The target is a tetratricopeptide repeat protein from Bacteroidota, or possibly one domain of it.

Target sequence: MASFERIEQIKTFLEKTPEDAFLNYALAIEYIALNKDDEAKSIFVKLIEVQPDYFATYYHLAKLYEREANDSKAIATYEAGINVTKRLGEKHALSELSAALEELTF

Starting nanobody, numbered sequentially along the chain: QVKLEESGGGLVQAGGSLRLSCAASGRISSIGAAGWFRQTPGKERELVAAILGGDSNTHYADSVKGRFTISRDNAKSTVYLQMNSLKPEDTAVYYCAANFFTEPYFYWGPGTQVTVSS

Predicted complex (target, then binder):
């Protein structure tokens, strides 16, 4: 199934439940796959506002900031995700966020 | 390339239980998000359960709440759907979708048939 068809299906689900965090996350990931970084970033910024404990958002948002050469925002976003994952005891996610931050900062 | 494969579907009597599995092949990776969708003949596909990032971050459609449980096993790169107290209206093809934490892709499985007889 083509990526545009998947996006339209996700949007159809969102008509019924527009604030669903999983569906919004899935939509943003599909946008990244199409190199639609601005659309993905807009969704991830909103997700952090309404669902700050959904820590996968921090990884992908930080990667988007890296791609646009905004390393200061990327670092801040990784650090926010690290703080959330520490508080929640999410060891795998913490390790992955920490590794990405270390790679970016040497 | 990562592939998802659903298993555990089949025919079951109303009131019964099934456990669906969705296994990722070829990669060991943390599951960032996963969901189970279903589609009945003549109807649109619907999200029935999702797990986001953490073990306690789950969401269920009202129609399955209290009866279905989503879970994951990161060591096996597998997502589960435990379906209890099944009803004929749960008859559908069940599809798994998953994102692995560091990957900018969602993967969709081919689906498995669940048939609940009255």
């Amino acid at each position: 199934m083509a990526s545009f068809e998947r996006i339209e299906q996700i949007k159809t689900f969102l008509e019924k439940t527009p604030e669903d965090a999983f569906l919004n996350y899935a939509l943003a990931i599909e946008y990244i796959a199409l190199n639609k970084d601005d659309e993905a970033k807009s969704i991830f910024v909103k997700l952090i506002e309404v669902q700050p404990d959904y820590f996968a958002t921090y990884y992908h948002l930080a990667k988007l900031y890296e791609r646009e050469a905004n390393d200061s925002k990327a670092i801040a976003t990784y650090e926010a995700g690290i703080n959330v994952t520490k508080r929640l005891g999410e060891k795998h996610a913490l390790s992955e966020l920490s590794a990405a931050l270390e790679e970016l900062t040497f | 390339q990562v592939k998802l494969e659903e298993s555990g579907g089949g025919l079951v009597q109303a009131g019964g239980s099934l456990r669906l599995s969705c296994a990722a092949s070829g990669r060991i990776s943390s599951i960032g998000a996963a969901g189970w969708f279903r589609q009945t003949p003549g109807k649109e596909r619907e999200l029935v359960a999702a797990i986001l990032g953490g073990d306690s971050n789950t969401h269920y459609a009202d129609s399955v709440k209290g009866r279905f449980t989503i879970s994951r096993d990161n060591a096996k790169s597998t997502v589960y759907l435990q379906m209890n107290s099944l009803k004929p209206e749960d008859t559908a093809v069940y599809y798994c979708a998953a994102n692995f934490f560091t990957e900018p892709y969602f993967y969709w499985g081919p689906g498995t048939q669940v048939t609940v007889s009255s």

Every structure and binding outcome described here comes from a computer prediction, not from a measurement.

What happens when the nanobody's Phe106, which lies in CDR3 against the target's Phe22, Tyr25, Ala26 and Ile29, is changed to His? Predicted affinity falls, so the starting design remains the template, the best design so far. His106 keeps Phe22 and Ala26 but loses Tyr25 and Ile29, and the nanobody's Leu47 comes off Phe22. A polar ring probably suits this hydrophobic patch poorly.

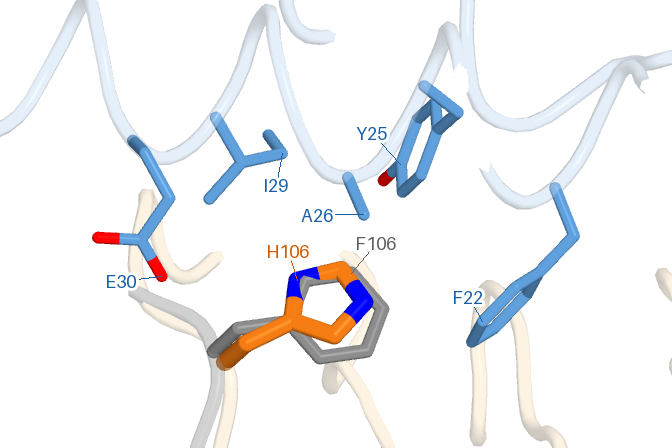
Phe106 to His near the target's Phe22, Tyr25, Ala26 and Ile29, with the old side chain in gray, the new one in orange and target residues in blue. In every panel, a dashed line is a polar contact in that particular model; the discussion ignores those that don't recur across predictions.

How does a candidate with Ser30 to Glu and Pro104 to Phe fare? Ser30 in CDR1 grazes the target's His92, and Pro104 in CDR3 rests on its Ile32. Predicted affinity hardly moves, and neither edit is kept. Phe104 adds the target's His60 and Lys63, while Glu30 settles against His92 but approaches the negative Glu90. Added contact and charge repulsion may cancel.

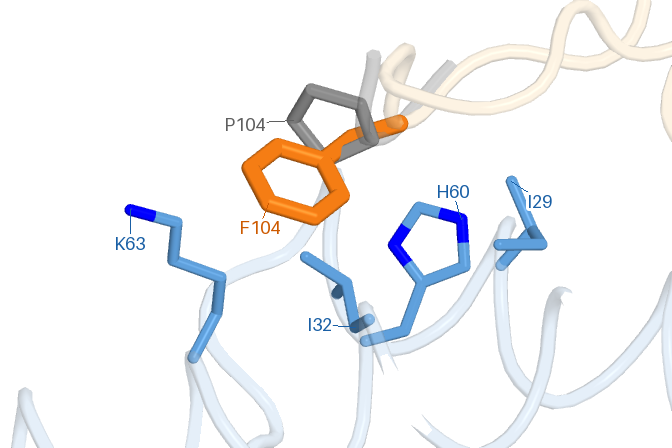
Pro104 to Phe, with the target's Ile32, His60 and Lys63.

What about Gly54 to Ser and Asn57 to Ile, both in CDR2? Gly54 skims the target's Phe55 and Glu90, and Asn57 skims its Tyr54. This candidate comes out ahead in the prediction and becomes the template. Ser54 stays on the fringe, while Ile57 lies against the target's Gln51 and Tyr54. Hydrophobic cover for the tyrosine ring is a plausible reason, though the edits are not tested separately.

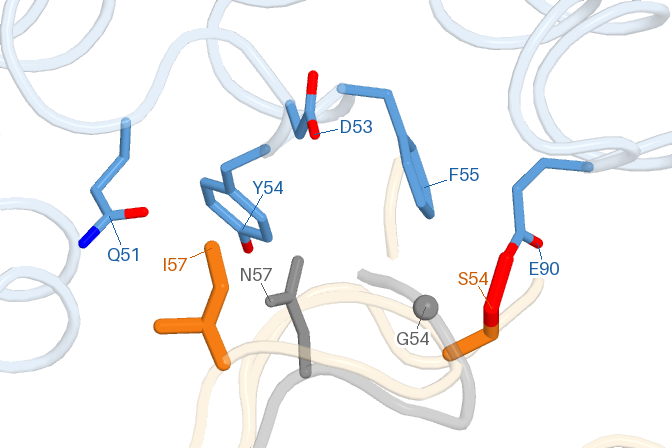
Asn57 to Ile and Gly54 to Ser, with the target's Gln51, Tyr54, Phe55 and Glu90.

What follows from Ile51 to Trp and Leu52 to Phe in the same loop? Ile51 only brushes the target's Phe22, whereas Leu52 sits against its Ala21, Phe22 and Tyr54. The candidate is expected to be a weaker binder and is dropped. Phe52 adds the target's Tyr25, but Trp51 gains nothing and the nanobody's Ile57 loses Tyr54. The extra bulk may push the loop out of place.

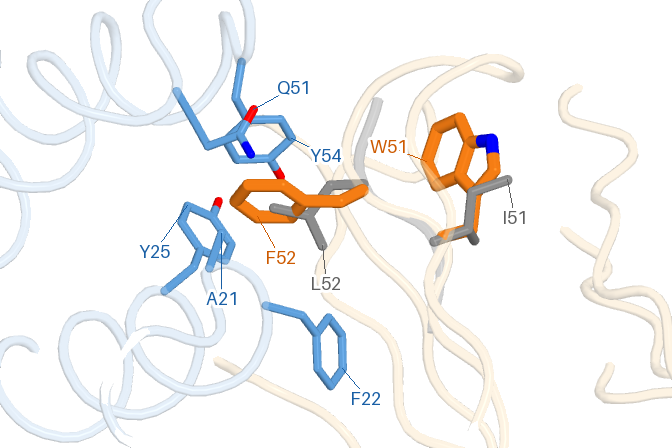
Leu52 to Phe and Ile51 to Trp, with the target's Ala21, Phe22, Tyr25 and Tyr54.

What do Gly53 to Glu and Phe101 to Thr do together? Gly53 in CDR2 grazes the target's Tyr54 and Phe55. Phe101 in CDR3 nestles among the target's Phe55, Ala56, Tyr59, Ala93, Glu96 and Leu97, with a backbone hydrogen bond to His60. The prediction is about level, so the template stays. Thr101 trades all of that for a hydrogen bond to Glu96, and Glu53 meets Phe55 and His92 while nearing Glu96's like charge. Other CDR2 residues also close on Phe55, which may offset the lost ring.

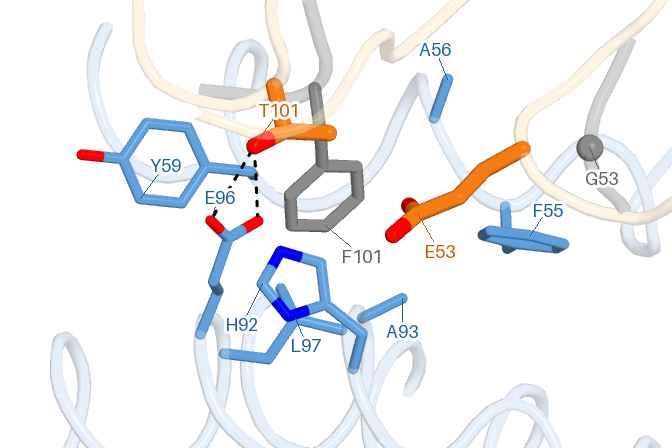
Phe101 to Thr and Gly53 to Glu, with the target's Phe55, Tyr59, His92 and Glu96.

Where does Ser54 to Phe with Phe106 to Leu lead? Ser54 lies at the edge of the target's Phe55 and Glu90, and Phe106 covers the patch from Phe22 to Ile29. Predicted affinity falls sharply, and both edits are discarded. Phe54 leans on Phe55 and Glu90, but Leu106 makes only glancing contact with Ala26, Ile29 and Glu30. Either the uncovered patch or a bulky ring beside Glu90 could be responsible.

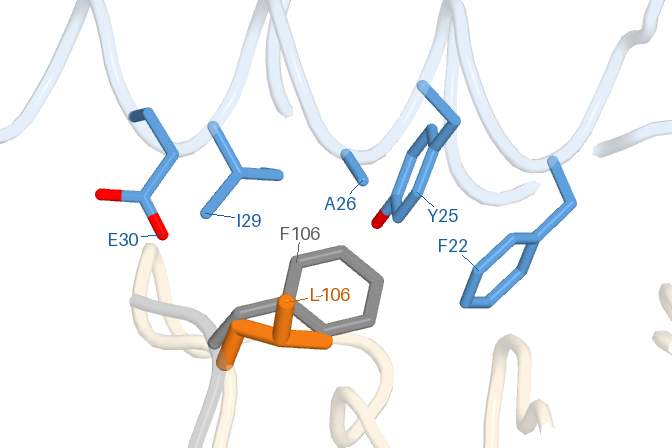
Phe106 to Leu, with the target's Phe22, Tyr25, Ala26, Ile29 and Glu30.

What is the effect of Ala50 to Trp, at a CDR2 position that touches the target's Phe22? Predicted affinity rises, and Trp50 joins the template. The new ring lies against the target's Asp20, Phe22 and Tyr54 and forms a hydrogen bond with Asp20. In the nanobody, Leu52 shifts from the target's Ala21 and Phe22 to Phe55, and the backbone of Ser54 bonds to Glu90. Tryptophan probably fits because it offers both a broad face for aromatic neighbors and an NH for the carboxylate.

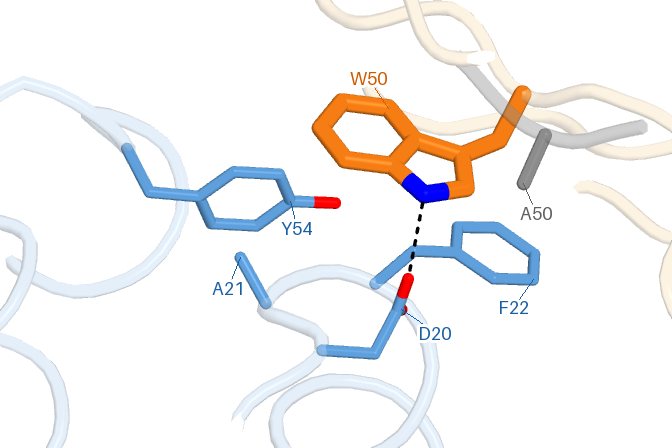
Ala50 to Trp, with the target's Asp20, Ala21, Phe22 and Tyr54.

How do Ala33 to Ser and Ser56 to Asn compare with the template? The nanobody's Ala33, in CDR1, touches the target's Phe22 and Tyr25, while Ser56 in CDR2 has no lasting contact. The pair is expected to make little difference and is not kept. Ser33 gives up Phe22 and hydrogen bonds to the target's Tyr54, and Asn56 bonds to Glu90 and the backbone of Leu88. These bonds may only replace ones made with water.

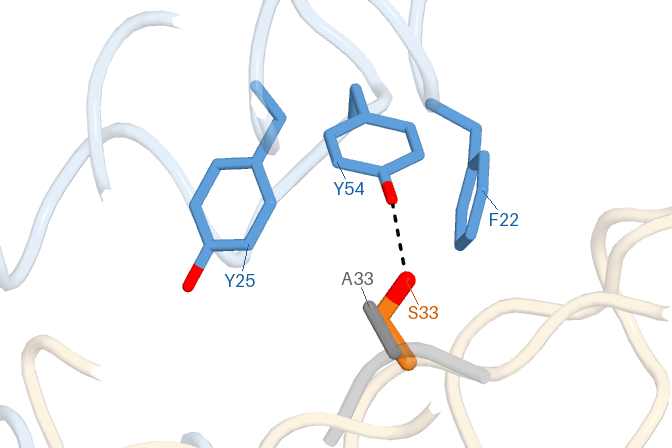
Ala33 to Ser, with the target's Phe22, Tyr25 and Tyr54.

And His59 to Asn with Phe106 to Ile? His59 in CDR2 now only brushes the target's Asp20, and Phe106 still spans Phe22, Tyr25, Ala26 and Ile29. This candidate draws level in the prediction, leaving the template as it is. Asn59 stays peripheral, and Ile106 holds Ala26 and Ile29 while losing the aromatic pair. A hydrophobic side chain seated on those two residues may be enough, even without a ring.

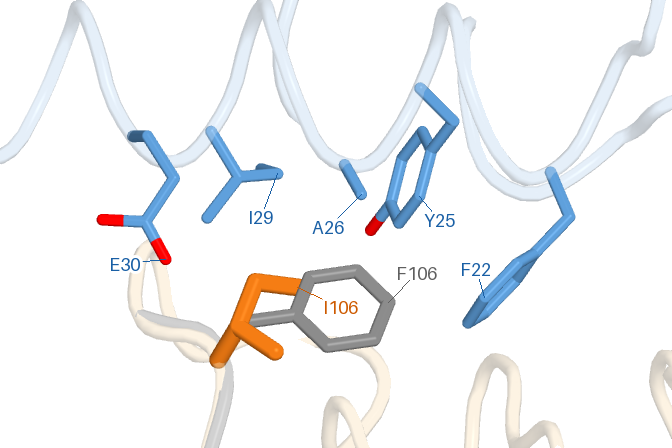
Phe106 to Ile, with the target's Phe22, Tyr25, Ala26 and Ile29.

What comes of Gly35 to Asn in CDR1 and Gly53 to Asp in CDR2? Gly35 skims the target's Phe22, and Gly53 skims its Phe55 and Glu90. The pair is expected to hurt badly and is dropped. Asn35 presses on Phe22 and Asp53 on Phe55, while the framework's Phe37 and Leu47 both lose Phe22. Since Glu was tolerated at 53 in another pairing, crowding at 35 is a reasonable suspect, though unproven.

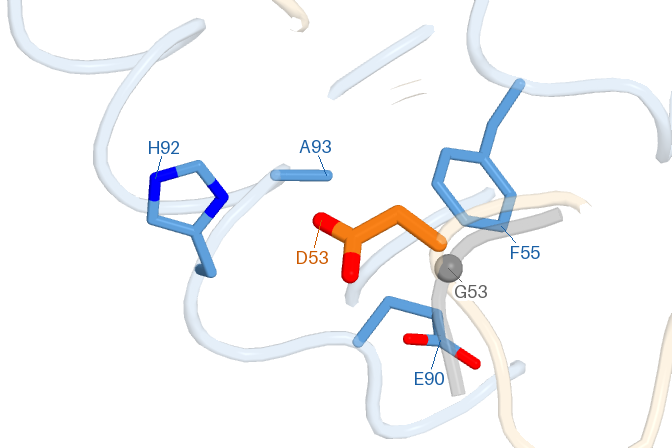
Gly53 to Asp, with the target's Phe55, Glu90, His92 and Ala93.

What does the prediction make of Trp50 to Phe and Leu52 to His? Trp50 engages the target's Asp20, Phe22 and Tyr54, and Leu52 rests on its Tyr54 and Phe55. The candidate comes out far behind, so the template holds. Phe50 keeps only Phe22 and cannot hydrogen bond to Asp20. His52 adds Ala56 and a bond to the backbone of Phe55, but puts a polar group among aromatic rings. Both edits may contribute.

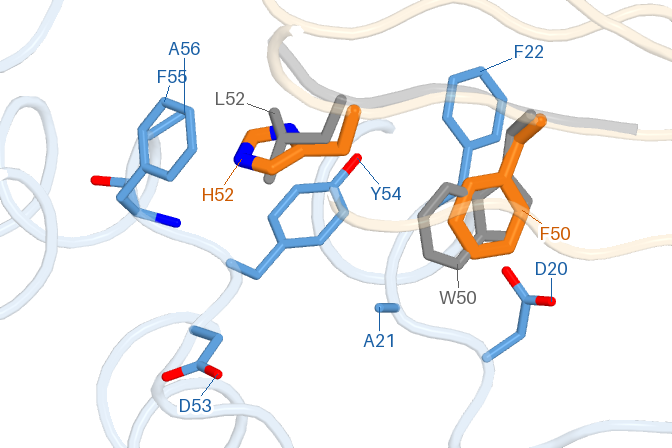
Leu52 to His and Trp50 to Phe, with the target's Asp20, Phe22, Tyr54, Phe55 and Ala56.

What does Tyr105 to Arg do, at a CDR3 position that leans on the target's Ala33? Predicted affinity is essentially unchanged, and the template keeps Tyr. Arg105 only grazes the target's Ile29. Elsewhere, the nanobody's Glu44 forms a salt bridge with the target's Lys16, Ser56 bonds to Glu90 and Pro104 reaches His60. The tyrosine's contact seems dispensable, or else these gains make up for it.

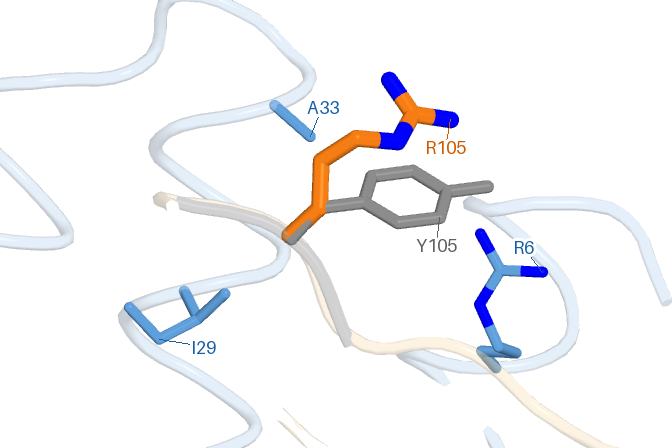
Tyr105 to Arg, with the target's Arg6, Ile29 and Ala33.

How about Ser56 to Gly with Phe101 to Leu? Ser56 has no stable partner, while Phe101 fills the pocket lined by the target's Phe55, Tyr59, Ala93, Glu96 and Leu97. A weaker binder is expected, and neither edit is retained. Gly56 makes no lasting contact either, and Leu101 stays in the pocket, gaining Ala56 but losing Leu97. The nanobody's Trp50 also loses the target's Tyr54, and Leu52 leaves Phe55. Given the level result with Thr101, a disturbed CDR2 may matter more than the missing ring.

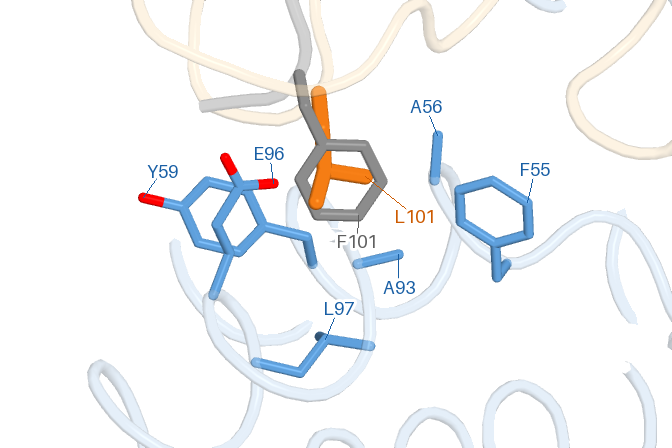
Phe101 to Leu, with the target's Phe55, Ala56, Tyr59, Ala93, Glu96 and Leu97.

What about Phe101 to Tyr on its own, in that same pocket? The prediction shows no real change, so Phe stays. Tyr101 preserves the existing contacts, adds the target's Ala56 and hydrogen bonds to the backbone of Phe55. The new bond may just repay the cost of taking a hydroxyl out of water.

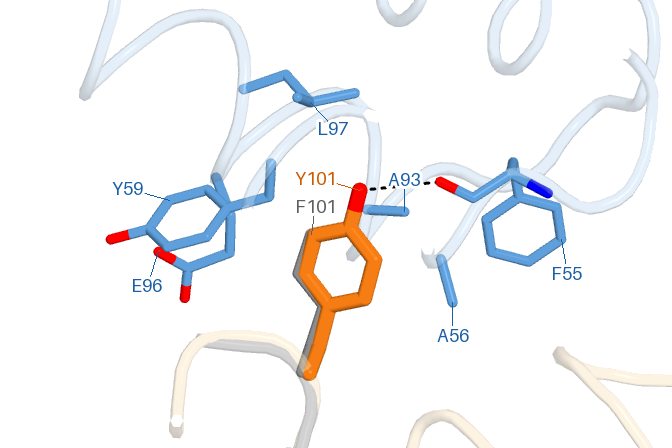
Phe101 to Tyr, with the target's Phe55, Ala56, Tyr59, Ala93, Glu96 and Leu97.

What results from Ala33 to Met and Asn99 to Val? The nanobody's Ala33 touches the target's Phe22 and Tyr25, and Asn99 in CDR3 both lies against Tyr25 and hydrogen bonds to it. Predicted affinity falls steeply, and the candidate is set aside. Met33 extends to the target's Tyr54, and Val99 touches Tyr25 without the bond. The nanobody's Phe106 loses Tyr25 and Ile29, and Leu47 loses Phe22. Crowding, the missing bond or both may unsettle the center of the interface.

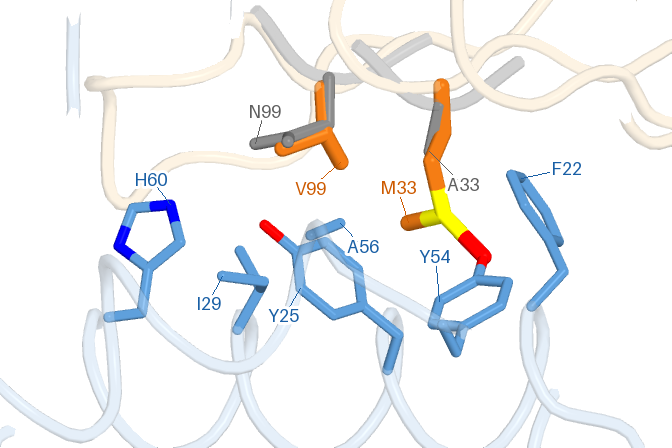
Ala33 to Met and Asn99 to Val, with the target's Phe22, Tyr25, Ile29 and Tyr54.

What if Trp50 to Ala is paired with Phe100 to Leu? Trp50 spans the target's Asp20, Phe22 and Tyr54, and Phe100 in CDR3 has no consistent contact. The edits are expected to hurt and are not carried forward. Ala50 touches only Phe22, Leu100 remains unengaged, and the nanobody's Ser54 loses its bonds to Glu90. This mirrors the earlier gain from Trp50, making its removal the likely cause.

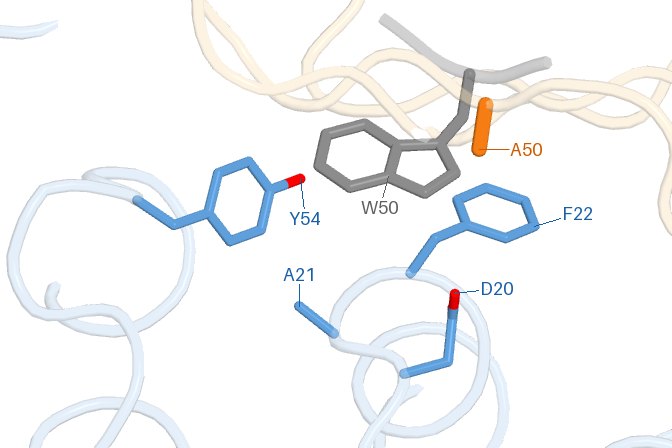
Trp50 to Ala, with the target's Asp20, Ala21, Phe22 and Tyr54.

How does Asp55 to Gly combine with Tyr105 to Arg? Asp55 in CDR2 has no lasting contact, and Tyr105 leans on the target's Ala33. This candidate is expected to be a stronger binder and takes over as the template. Gly55 grazes the target's Glu90, and Arg105 grazes Ile29. The nanobody's Ser56 now sits against Glu90, bonding through both backbone and side chain. Because Arg105 alone made no difference, Gly55 probably drives the gain, perhaps by removing a negative charge near Glu90 and letting the loop bend closer.

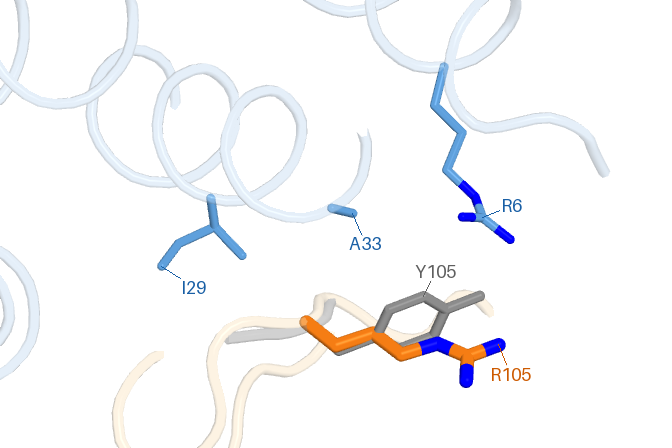
Tyr105 to Arg, with the target's Arg6, Ile29 and Ala33.

What do Thr102 to Tyr and Phe106 to Tyr bring to CDR3? Thr102 touches the target's Tyr59 and Glu96, and Phe106 covers its usual hydrophobic patch. The candidate comes out behind in the prediction and is dropped. Both tyrosines keep their predecessors' partners, but the nanobody's Phe101 loses Tyr59, Glu96 and Leu97 and picks up His92. Tyr102 may displace its neighbor, or the hydroxyl at 106 may suit the patch poorly.

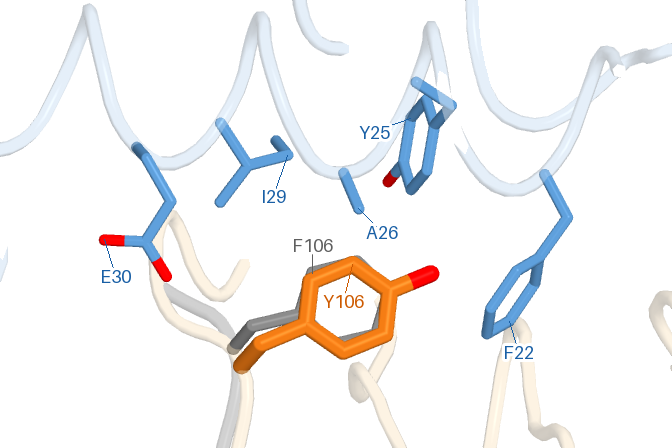
Phe106 to Tyr, with the target's Phe22, Tyr25, Ala26 and Ile29.

What happens with Ala34 to Ser and Phe106 to Asp? Ala34 in CDR1 brushes the target's Phe22, and Phe106 lies on Phe22, Tyr25, Ala26 and Ile29. Predicted affinity falls, and the template is unchanged. Ser34 remains marginal, while Asp106 keeps only Ala26 and Ile29 and comes near the target's Glu30. The framework's Leu47 also loses Phe22 and Leu23. A negative charge on a hydrophobic surface beside a glutamate is the likely problem.

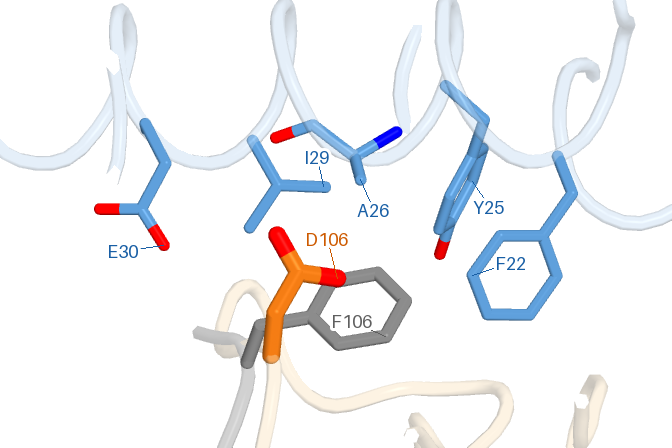
Phe106 to Asp, with the target's Phe22, Tyr25, Ala26, Ile29 and Glu30.

Which design is best overall? It carries Ala50 to Trp, Gly54 to Ser, Asp55 to Gly, Asn57 to Ile and Tyr105 to Arg. It comes out far ahead of the starting nanobody in the prediction, and its interface is modelled with confidence.

Final sequence: QVKLEESGGGLVQAGGSLRLSCAASGRISSIGAAGWFRQTPGKERELVAWILGSGSITHYADSVKGRFTISRDNAKSTVYLQMNSLKPEDTAVYYCAANFFTEPRFYWGPGTQVTVSS

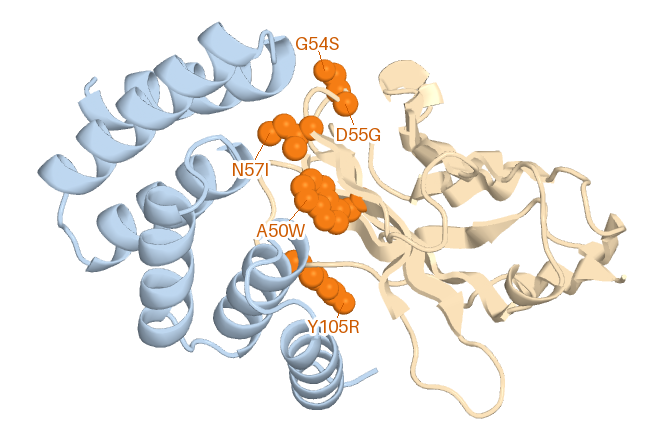
The whole final complex, with the target in pale blue, the nanobody in pale orange and the side chains that differ from the start as orange spheres.

So what does this target want from a binder? The predictions favor hydrophobic cover for the target's Phe13, Phe22, Leu23, Tyr25, Ala26 and Ile29, supplied by the nanobody's Phe37, Leu47 and Phe106. Ile may also serve at 106, whereas candidates with polar or charged residues there, or with Leu, fall behind. Small residues at 33 and 35, with Asn99 bonded to the target's Tyr25, appear to preserve this fit.

In CDR2, the predictions favor Trp50 to bridge the target's Asp20, Phe22 and Tyr54, with Leu52 and Ile57 alongside. They also favor small, uncharged residues at 54 to 56 that let the loop hydrogen bond to Glu90. In CDR3, Phe or Tyr at 101 fills the pocket between the target's Phe55 and Leu97, though a ring is not clearly essential, and 105 accepts either Tyr or Arg. The features to avoid, inferred mostly from paired edits, are added bulk at the nanobody's 33, 35, 51, 52, 54 and 102, and negative charge at 55 or 106, near the target's Glu90 and Glu30.